The most distinctive feature of this site is a tryptophan on a target helix, with a phenylalanine three positions before it. Around the pair lies a broad, mostly greasy surface, edged by charged residues. The target is succinate-semialdehyde dehydrogenase/glutarate-semialdehyde dehydrogenase from Hyphomicrobiales, an enzyme that oxidizes small aldehydes to acids; the chain used may be a single domain of it. The binder was an 86-residue helical minibinder. Structures and outcomes alike were computed: they reflect predicted interface quality, and no experiment stands behind them.

Target sequence: MTAYPDTQLFIDGAWRPASTGRAIDVFDPATGRRIGSVAWADRADLDEALSAAERGFSIWSRTSAYDRAKLMRRAADILRGRADEIAIIMTMEQGKPLEQSRLETLAGADIIDWFAGEAQRAYGSR

Starting binder: GRFFRAIQEIASVPAKGGPDPESRSEAASLFSSLGKDAREELATFARFVAEALLEIEDEDDDESDREAARSLANALGAFRTSLLHS

Computed backbone of the complex, before any changes:
């Protein structure tokens, strides 16, 4: 049985609660039971996250299109390897059929792959 | 639908090498039009992409690959935080 991993914020390299400790309960729509929580950000959390992302984009913008695409493809492959696990968690949150959650996860990985390849092709002429 | 278009917006930013003003404006408009359930589902997907990137960072010995993975994970973290903000 996969335990629901409580949703935290990811800010500047770390998973953490909201600065206020605020969270919203997540309930299994089929049973009404509480399965976990979702951290709920305030403005200070968002400002910190945006600052960290902006520093990261300066590094990303200096990364070649080839290396960006390679990294995106590696991430998509990891998602595919975890598709069954991810689908269980999405079904727990949303109450949709497991096979629908699995197909959506795989489609998301395919979209990431497609944009990785498209970026290489599009920017090669510039 | 709108969920898959939101994933396309997330993927297009790193593919283009960073945000540009037009892409950010289109993404912001799309994300603000999502219902709560769609935002939660997208936040969960973004979480797992970030976890994949952290796994790459932990396993890869190439410092430039590690820096790029962490940088993209931080960008996904900001995206998630905006979806989980009132």
């Amino acid at each position: 049985m996969t335990a629901y991993p409580d949703t935290q914020l990811f800010i500047d390299g770390a998973w953490r609660p909201a600065s206020t400790g605020r969270a919203i309960d997540v309930f299994d729509p089929a049973t009404g039971r509480r399965i976990g929580s979702v951290a709920w950000a305030d403005r200070a959390d968002l400002d910190e996250a945006l600052s960290a992302a902006e520093r990261g984009f300066s590094i990303w913008s200096r990364t070649s299109a080839y290396d960006r695409a390679k990294l995106m493809r590696r991430a998509a492959d990891i998602l595919r390897g975890r598709a069954d696990e991810i689908a269980i968690i999405m079904t727990m949150e949303q109450g949709k059929p497991l096979e629908q959650s699995r197909l959506e996860t795989l489609a998301g990985a395919d979209i990431i792959d497609w944009f990785a390849g498209e970026a290489q092709r599009a920017y090669g002429s510039r | 639908g709108r969920f898959f278009r939101a994933i396309q917006e997330i993927a297009s930013v790193p593919a283009k090498g960073g945000p540009d003003p037009e892409s950010r404006s289109e993404a912001a408009s799309l994300f603000s039009s999502l219902g709560k359930d769609a935002r939660e589902e997208l936040a969960t997907f973004a979480r797992f992409v970030a976890e994949a990137l952290l796994e790459i960072e932990d396993e890869d010995d190439d410092e430039s690959d590690r820096e790029a993975a962490r940088s993209l994970a931080n960008a996904l973290g900001a995206f998630r935080t905006s979806l989980l903000h009132s």

The tryptophan is Trp60 and the phenylalanine Phe57. In the starting model, the binder's Pro14, Ala68 and Leu72 met Trp60, while its Val13, Pro19 and Ala75 met Phe57. Binder helix 1 also laid Phe4, Ile7 and Gln8 along the target's Ile111 and Phe115, and helix 3 set Phe45 and Phe48 among the target's Met90, Ile86 and Ile89. Each round tried one or two mutations on the incumbent, the best design so far.

The first round paired Ala11Glu with Arg47Trp. Binding after the two mutations was predicted to be on par with that of the starting design, which remained the incumbent. On helix 1, Ala11 had touched the target's Ile112 and Phe115; Glu11 kept only Phe115. On helix 3, Arg47 had rested on the target's Pro5 and Trp15, and Trp47 added Thr7 and Ile89. The larger aromatic contact may have offset a charge placed beside greasy residues, but the pair cannot be separated.

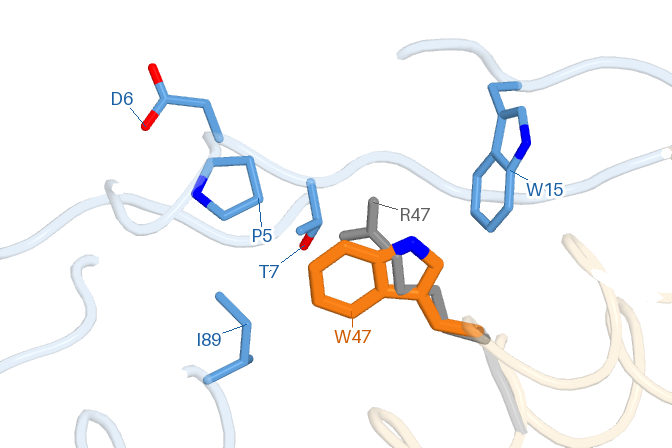
Arg47Trp, with the old side chain in gray, the new one in orange, and target residues Pro5, Thr7, Trp15 and Ile89 in blue. In every panel, a dashed line is a polar contact in that particular model; the text goes by what most predictions agree on, which may be fewer bonds.

The next round combined Gln8Asn with Phe48Leu. Against the incumbent, the pair was predicted to leave a poorer binder, and it was dropped. Gln8, on helix 1, had covered the target's Ile111 and Phe115; Asn8 reached only Phe115. Phe48, on helix 3, had spanned the target's Arg82, Ile86 and Ile89; Leu48 held only Ile86. Both replacements are smaller, so lost contact is a likely reason, though the share of each is unknown.

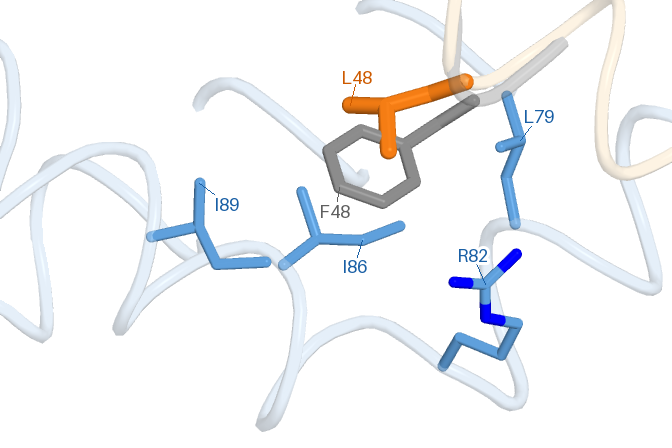
Phe48Leu beside target residues Arg82, Ile86 and Ile89.

Glu41Gly came alone. For this variant, the binding affinity was predicted to improve, and it became the incumbent. Glu41, on helix 3, had touched the target's Gln94 and formed a salt bridge with Lys96, but it also sat near the target's Glu104, a like charge. Gly41 made only slight contact with Met90, Glu93 and Gln94. Relief from the repulsion may have outweighed the lost salt bridge.

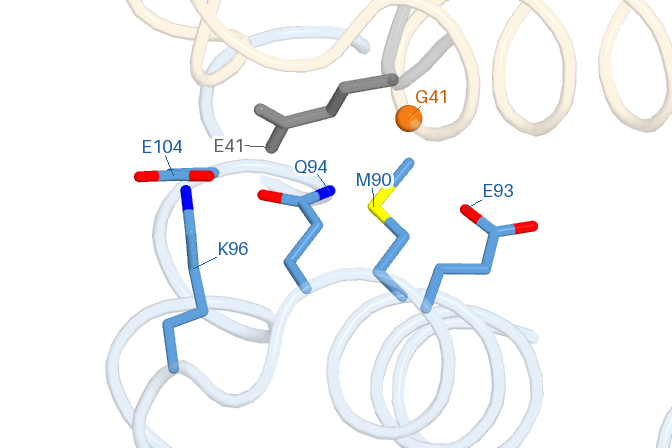
Glu41Gly near target residues Glu93, Gln94, Lys96 and Glu104.

Ala68Gly followed. Binding of this variant was predicted to be worse than that of the incumbent, which stayed in place. Ala68, on helix 4, had sat against the target's Trp60 and Thr63; Gly68 offered Trp60 and Leu71 only a light touch. Nearby, the binder's Ser71 lost its hydrogen bond to the backbone of the target's Gly56. The likely reason is simple: glycine has no side chain to set against the tryptophan.

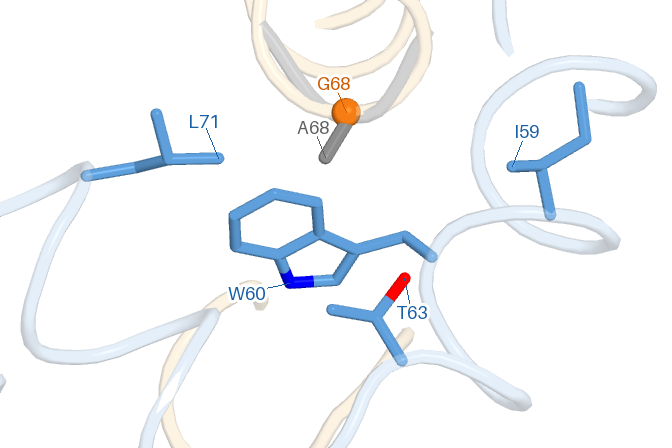
Ala68Gly near target residues Ile59, Trp60, Thr63 and Leu71.

Gly18Glu was a mutation in the loop after helix 1. Against the incumbent, it was predicted to leave an unchanged binder, and it was not carried forward. Neither residue made a steady contact with the target, which fits a charge that had nothing to gain or disturb there.

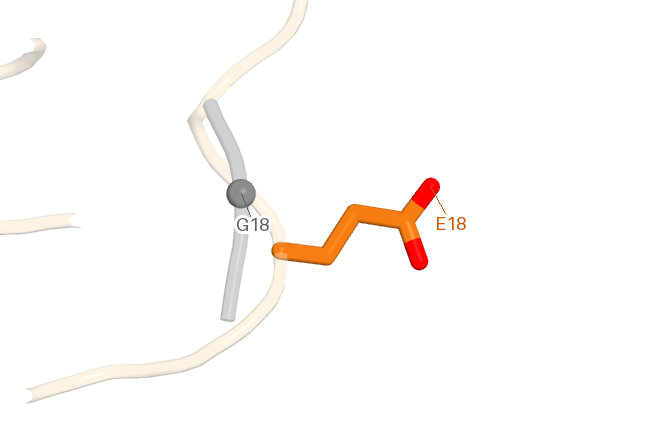
Gly18Glu, with no target residue close enough to be drawn.

Arg80Gln changed the far part of helix 4. The binding affinity was predicted to decline, and the incumbent stood. Arg80 had hydrogen-bonded to the target's Thr7 and to the backbone of its Gln8. Gln80 kept the Gln8 bond and gained one to the backbone of Phe10, but lost Thr7. Since the binder's Arg47 also picked up bonds to Pro5 and Thr7, a tally of contacts does not explain the result; the loss of arginine's length and charge may matter.

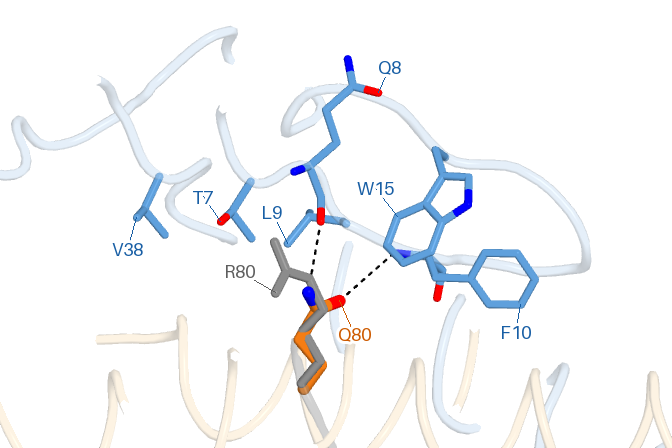
Arg80Gln near target residues Thr7, Gln8 and Phe10.

Ala75Lys was tried next on helix 4. Binding was predicted to be worse than that of the incumbent, and the mutation was discarded. Ala75 had only brushed the target's Ala53. Lys75 was longer, yet it too made only glancing contact, with Ala53, Phe57 and Trp60. A charged side chain probably suits this nonpolar pocket poorly.

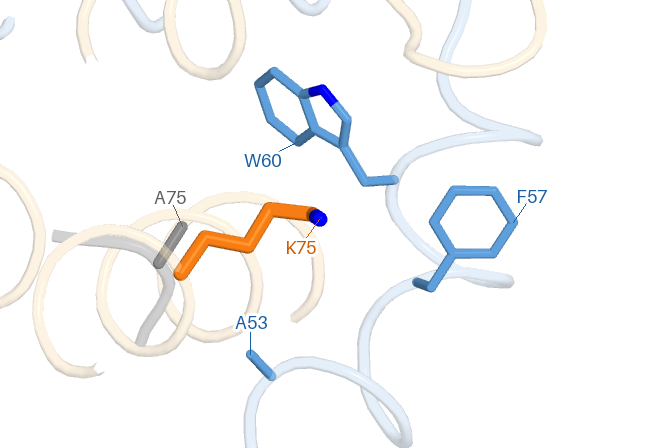
Ala75Lys near target residues Ala53, Phe57 and Trp60.

Another round joined Pro19Arg to Ala68Gly. Against the incumbent, the pair was predicted to leave a poorer binder, and neither mutation was kept. Pro19, in the loop after helix 1, had no steady contact in the incumbent, whereas Arg19 lay against the target's Ser61. Gly68 again gave up alanine's firmer contact with Trp60 and Thr63. The result resembles that of Ala68Gly alone, so the new arginine evidently did not make up for the glycine.

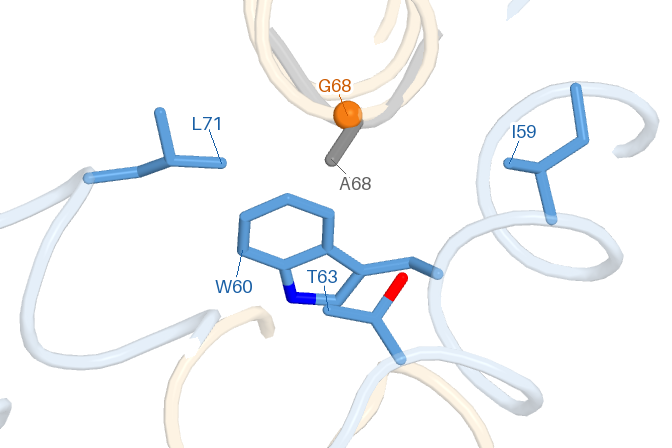
Ala68Gly, from the pair with Pro19Arg, near target residues Ile59, Trp60, Thr63 and Leu71.

Thr81Ser removed one methyl group near the end of helix 4. The binding affinity was predicted to decline, so threonine stayed. Thr81 had fitted against the target's Asp45, Leu46 and Ala49. Ser81 made only faint contact with several residues, Leu46 and Ala49 among them, and the binder's neighboring Leu84 and His85 lost contacts with Leu9 and Ala41. The missing methyl probably left this patch less well filled.

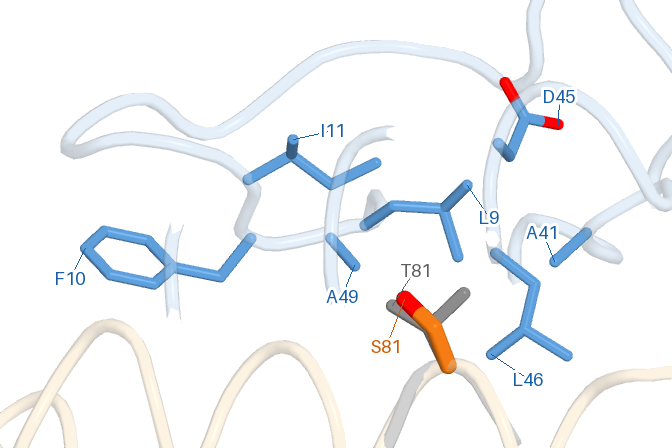
Thr81Ser near target residues Ala41, Asp45, Leu46 and Ala49.

Pro14Ala and Ala75Ile arrived together. Binding after the pair was predicted to be better than that of the incumbent, and both mutations were carried forward. On helix 1, Pro14 had touched the target's Leu46; Ala14 instead made a backbone hydrogen bond to Trp60 and rested on Met72. On helix 4, Ala75 had barely met Ala53, while Ile75 lay against Ala53, Gly56, Phe57 and Trp60. A larger nonpolar side chain plausibly suits that pocket, in contrast to lysine, but the gain belongs to the pair.

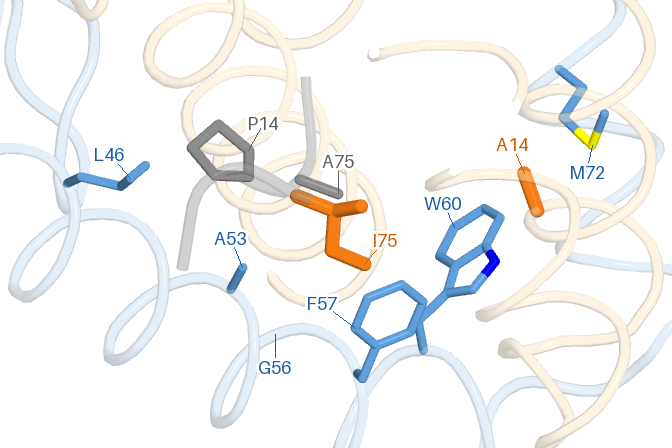
Pro14Ala and Ala75Ile near target residues Leu46, Ala53, Gly56, Phe57, Trp60 and Met72.

Asp37Lys and Leu53Ile both fell on helix 3. Against the incumbent, they were predicted to leave an unchanged binder, and they were set aside. Asp37 had scarcely touched the target's Gln94; Lys37 made a backbone hydrogen bond to it. Leu53 had rested on the target's Ala75, and Ile53 moved to Leu71. These modest exchanges, one nonpolar contact for another among them, are consistent with little net change.

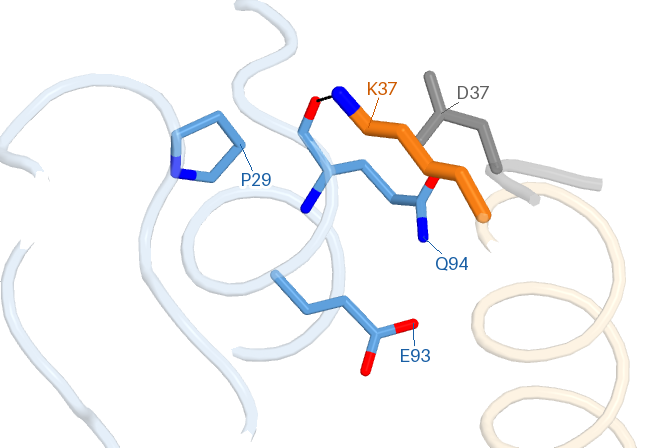
Asp37Lys near target residues Glu93 and Gln94.

Gly1Ser was paired with His85Ser. The binding affinity was predicted to improve, and both mutations joined the incumbent. Residue 1, at the start of the chain, made no steady contact before or after. His85, in the loop after helix 4, had touched the target's Ala41, Asp42 and Leu46; Ser85 kept Ala41 and Leu46. The contacts do not explain the gain, and it cannot be assigned to either mutation.

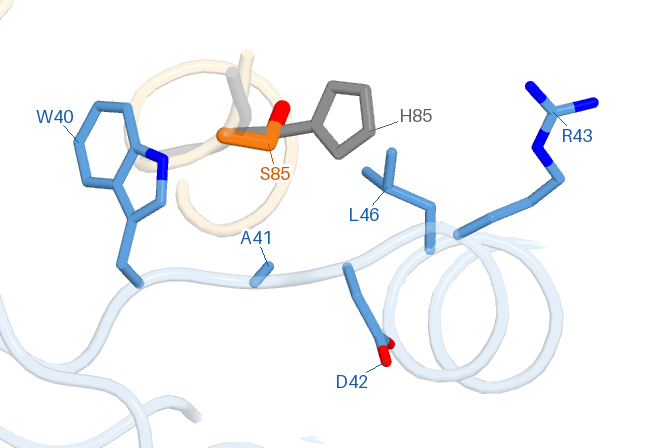
His85Ser near target residues Ala41, Asp42 and Leu46.

Asp65Ile was made at the start of helix 4. Binding was predicted to be on par with that of the incumbent, which was retained. Asp65 had sat near the target's Asp67, a like charge; Ile65 rested on Asp67 and Leu71. Removing the repulsion may have been balanced by placing a greasy side chain beside an acid.

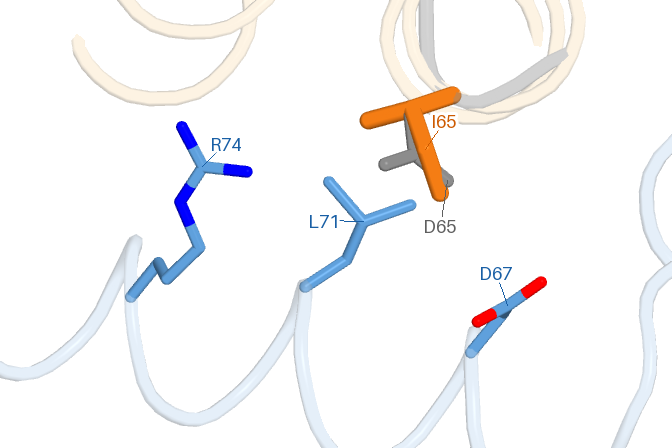
Asp65Ile near target residues Asp67, Leu71 and Arg74.

Phe3Glu and Leu54Asn were tested together. Against the incumbent, they were predicted to leave a poorer binder, and they went no further. Phe3, on helix 1, had touched the target's Met90; Glu3 instead came near Glu104, a like charge. Leu54, on helix 3, had rested on the target's Phe10, and Asn54 kept that contact while adding a hydrogen bond to Trp15. The repulsion at position 3 is a plausible cause, but the pair leaves it unproven.

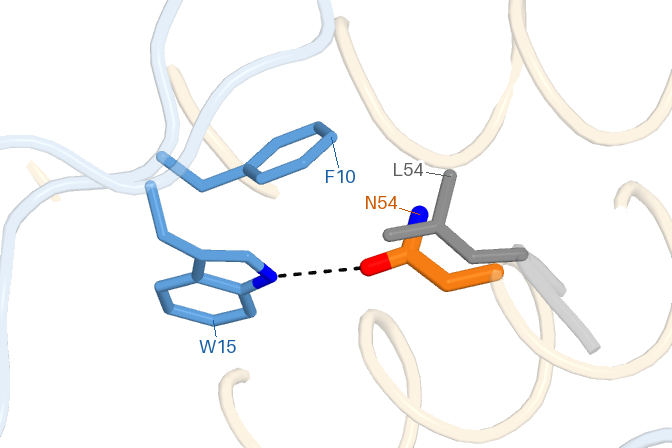
Leu54Asn near target residues Phe10 and Trp15.

Lys16Ser came with Asn74Asp. The binding affinity was predicted to decline, and both were rejected. Lys16, on helix 1, had made a backbone hydrogen bond to the target's Arg68, which Ser16 lost. Asn74, on helix 4, had touched the target's Asp12 and Ala52 and bonded to the backbone of Gly13. Asp74 kept all of this but brought a negative charge to Asp12. Either change could have contributed.

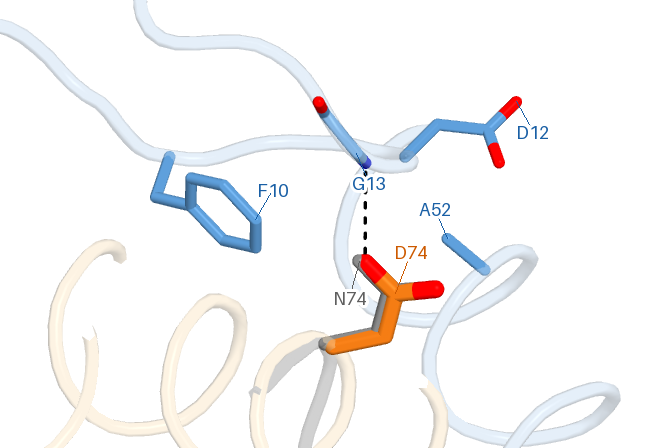
Asn74Asp near target residues Asp12, Gly13 and Ala52.

Arg47Lys returned to helix 3. Binding was predicted to be on par with that of the incumbent, so arginine stayed. Arg47 had touched the target's Pro5, Thr7 and Trp15 while sitting near Arg82, a like charge. Lys47 kept Thr7 and Trp15 but lost Pro5. Keeping the positive charge and most of the contact may account for the small effect.

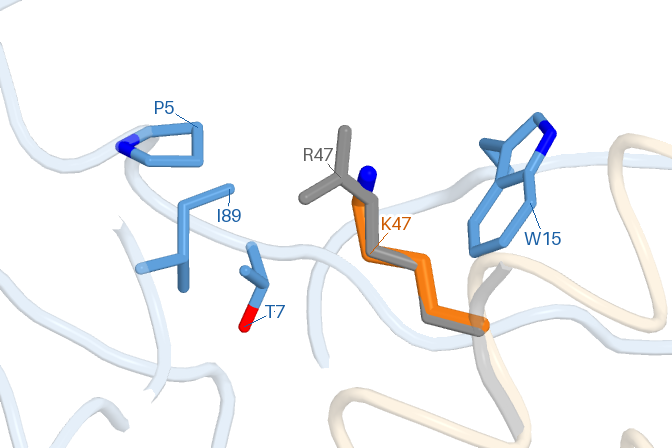
Arg47Lys near target residues Pro5, Thr7 and Trp15.

The best design overall was therefore the one carrying Glu41Gly, Pro14Ala, Ala75Ile, Gly1Ser and His85Ser, predicted to be a far better binder than the start.

Best design: SRFFRAIQEIASVAAKGGPDPESRSEAASLFSSLGKDAREGLATFARFVAEALLEIEDEDDDESDREAARSLANILGAFRTSLLSS

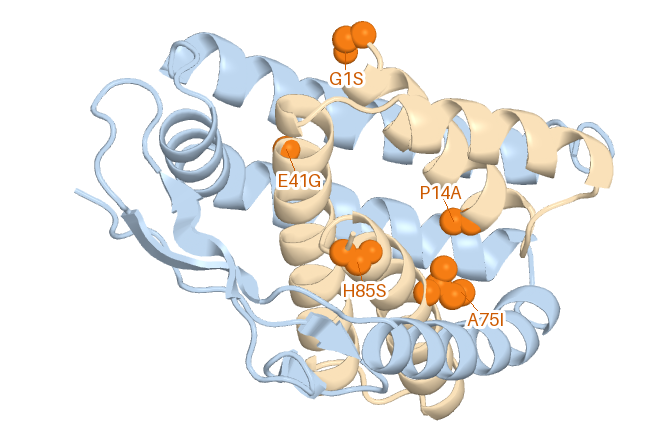
The whole final complex, with the target in pale blue, the binder in pale orange, and the side chains that differ from the start as orange spheres.

The predictions favor a binder that keeps the target's Trp60 and Phe57 well covered. Position 68 wants alanine rather than glycine, and position 75 appears to want a nonpolar side chain such as isoleucine, not lysine, though isoleucine was tested only alongside Pro14Ala. Along the target's Ile111, Phe115, Met90 and Ile86, the model relies on nonpolar side chains at positions 4, 7, 45 and 48; trimming Phe48 is best avoided, although its loss was tested only with Gln8Asn. Near the target's Leu46 and Ala49, position 81 favors threonine over serine, and position 80 favors arginine over glutamine.

Acids deserve care around the target's own acids. Removing Glu41 near Glu104 was predicted to help, and adding acids at positions 3 and 74 accompanied declines, each within a pair. Yet removing Asp65 near Asp67 changed little, so this is a tendency and not a rule. Positions 18 and 47 tolerated the changes tried, the tryptophan at 47 only in combination. Serine at 85 came with a predicted gain whose cause remains open.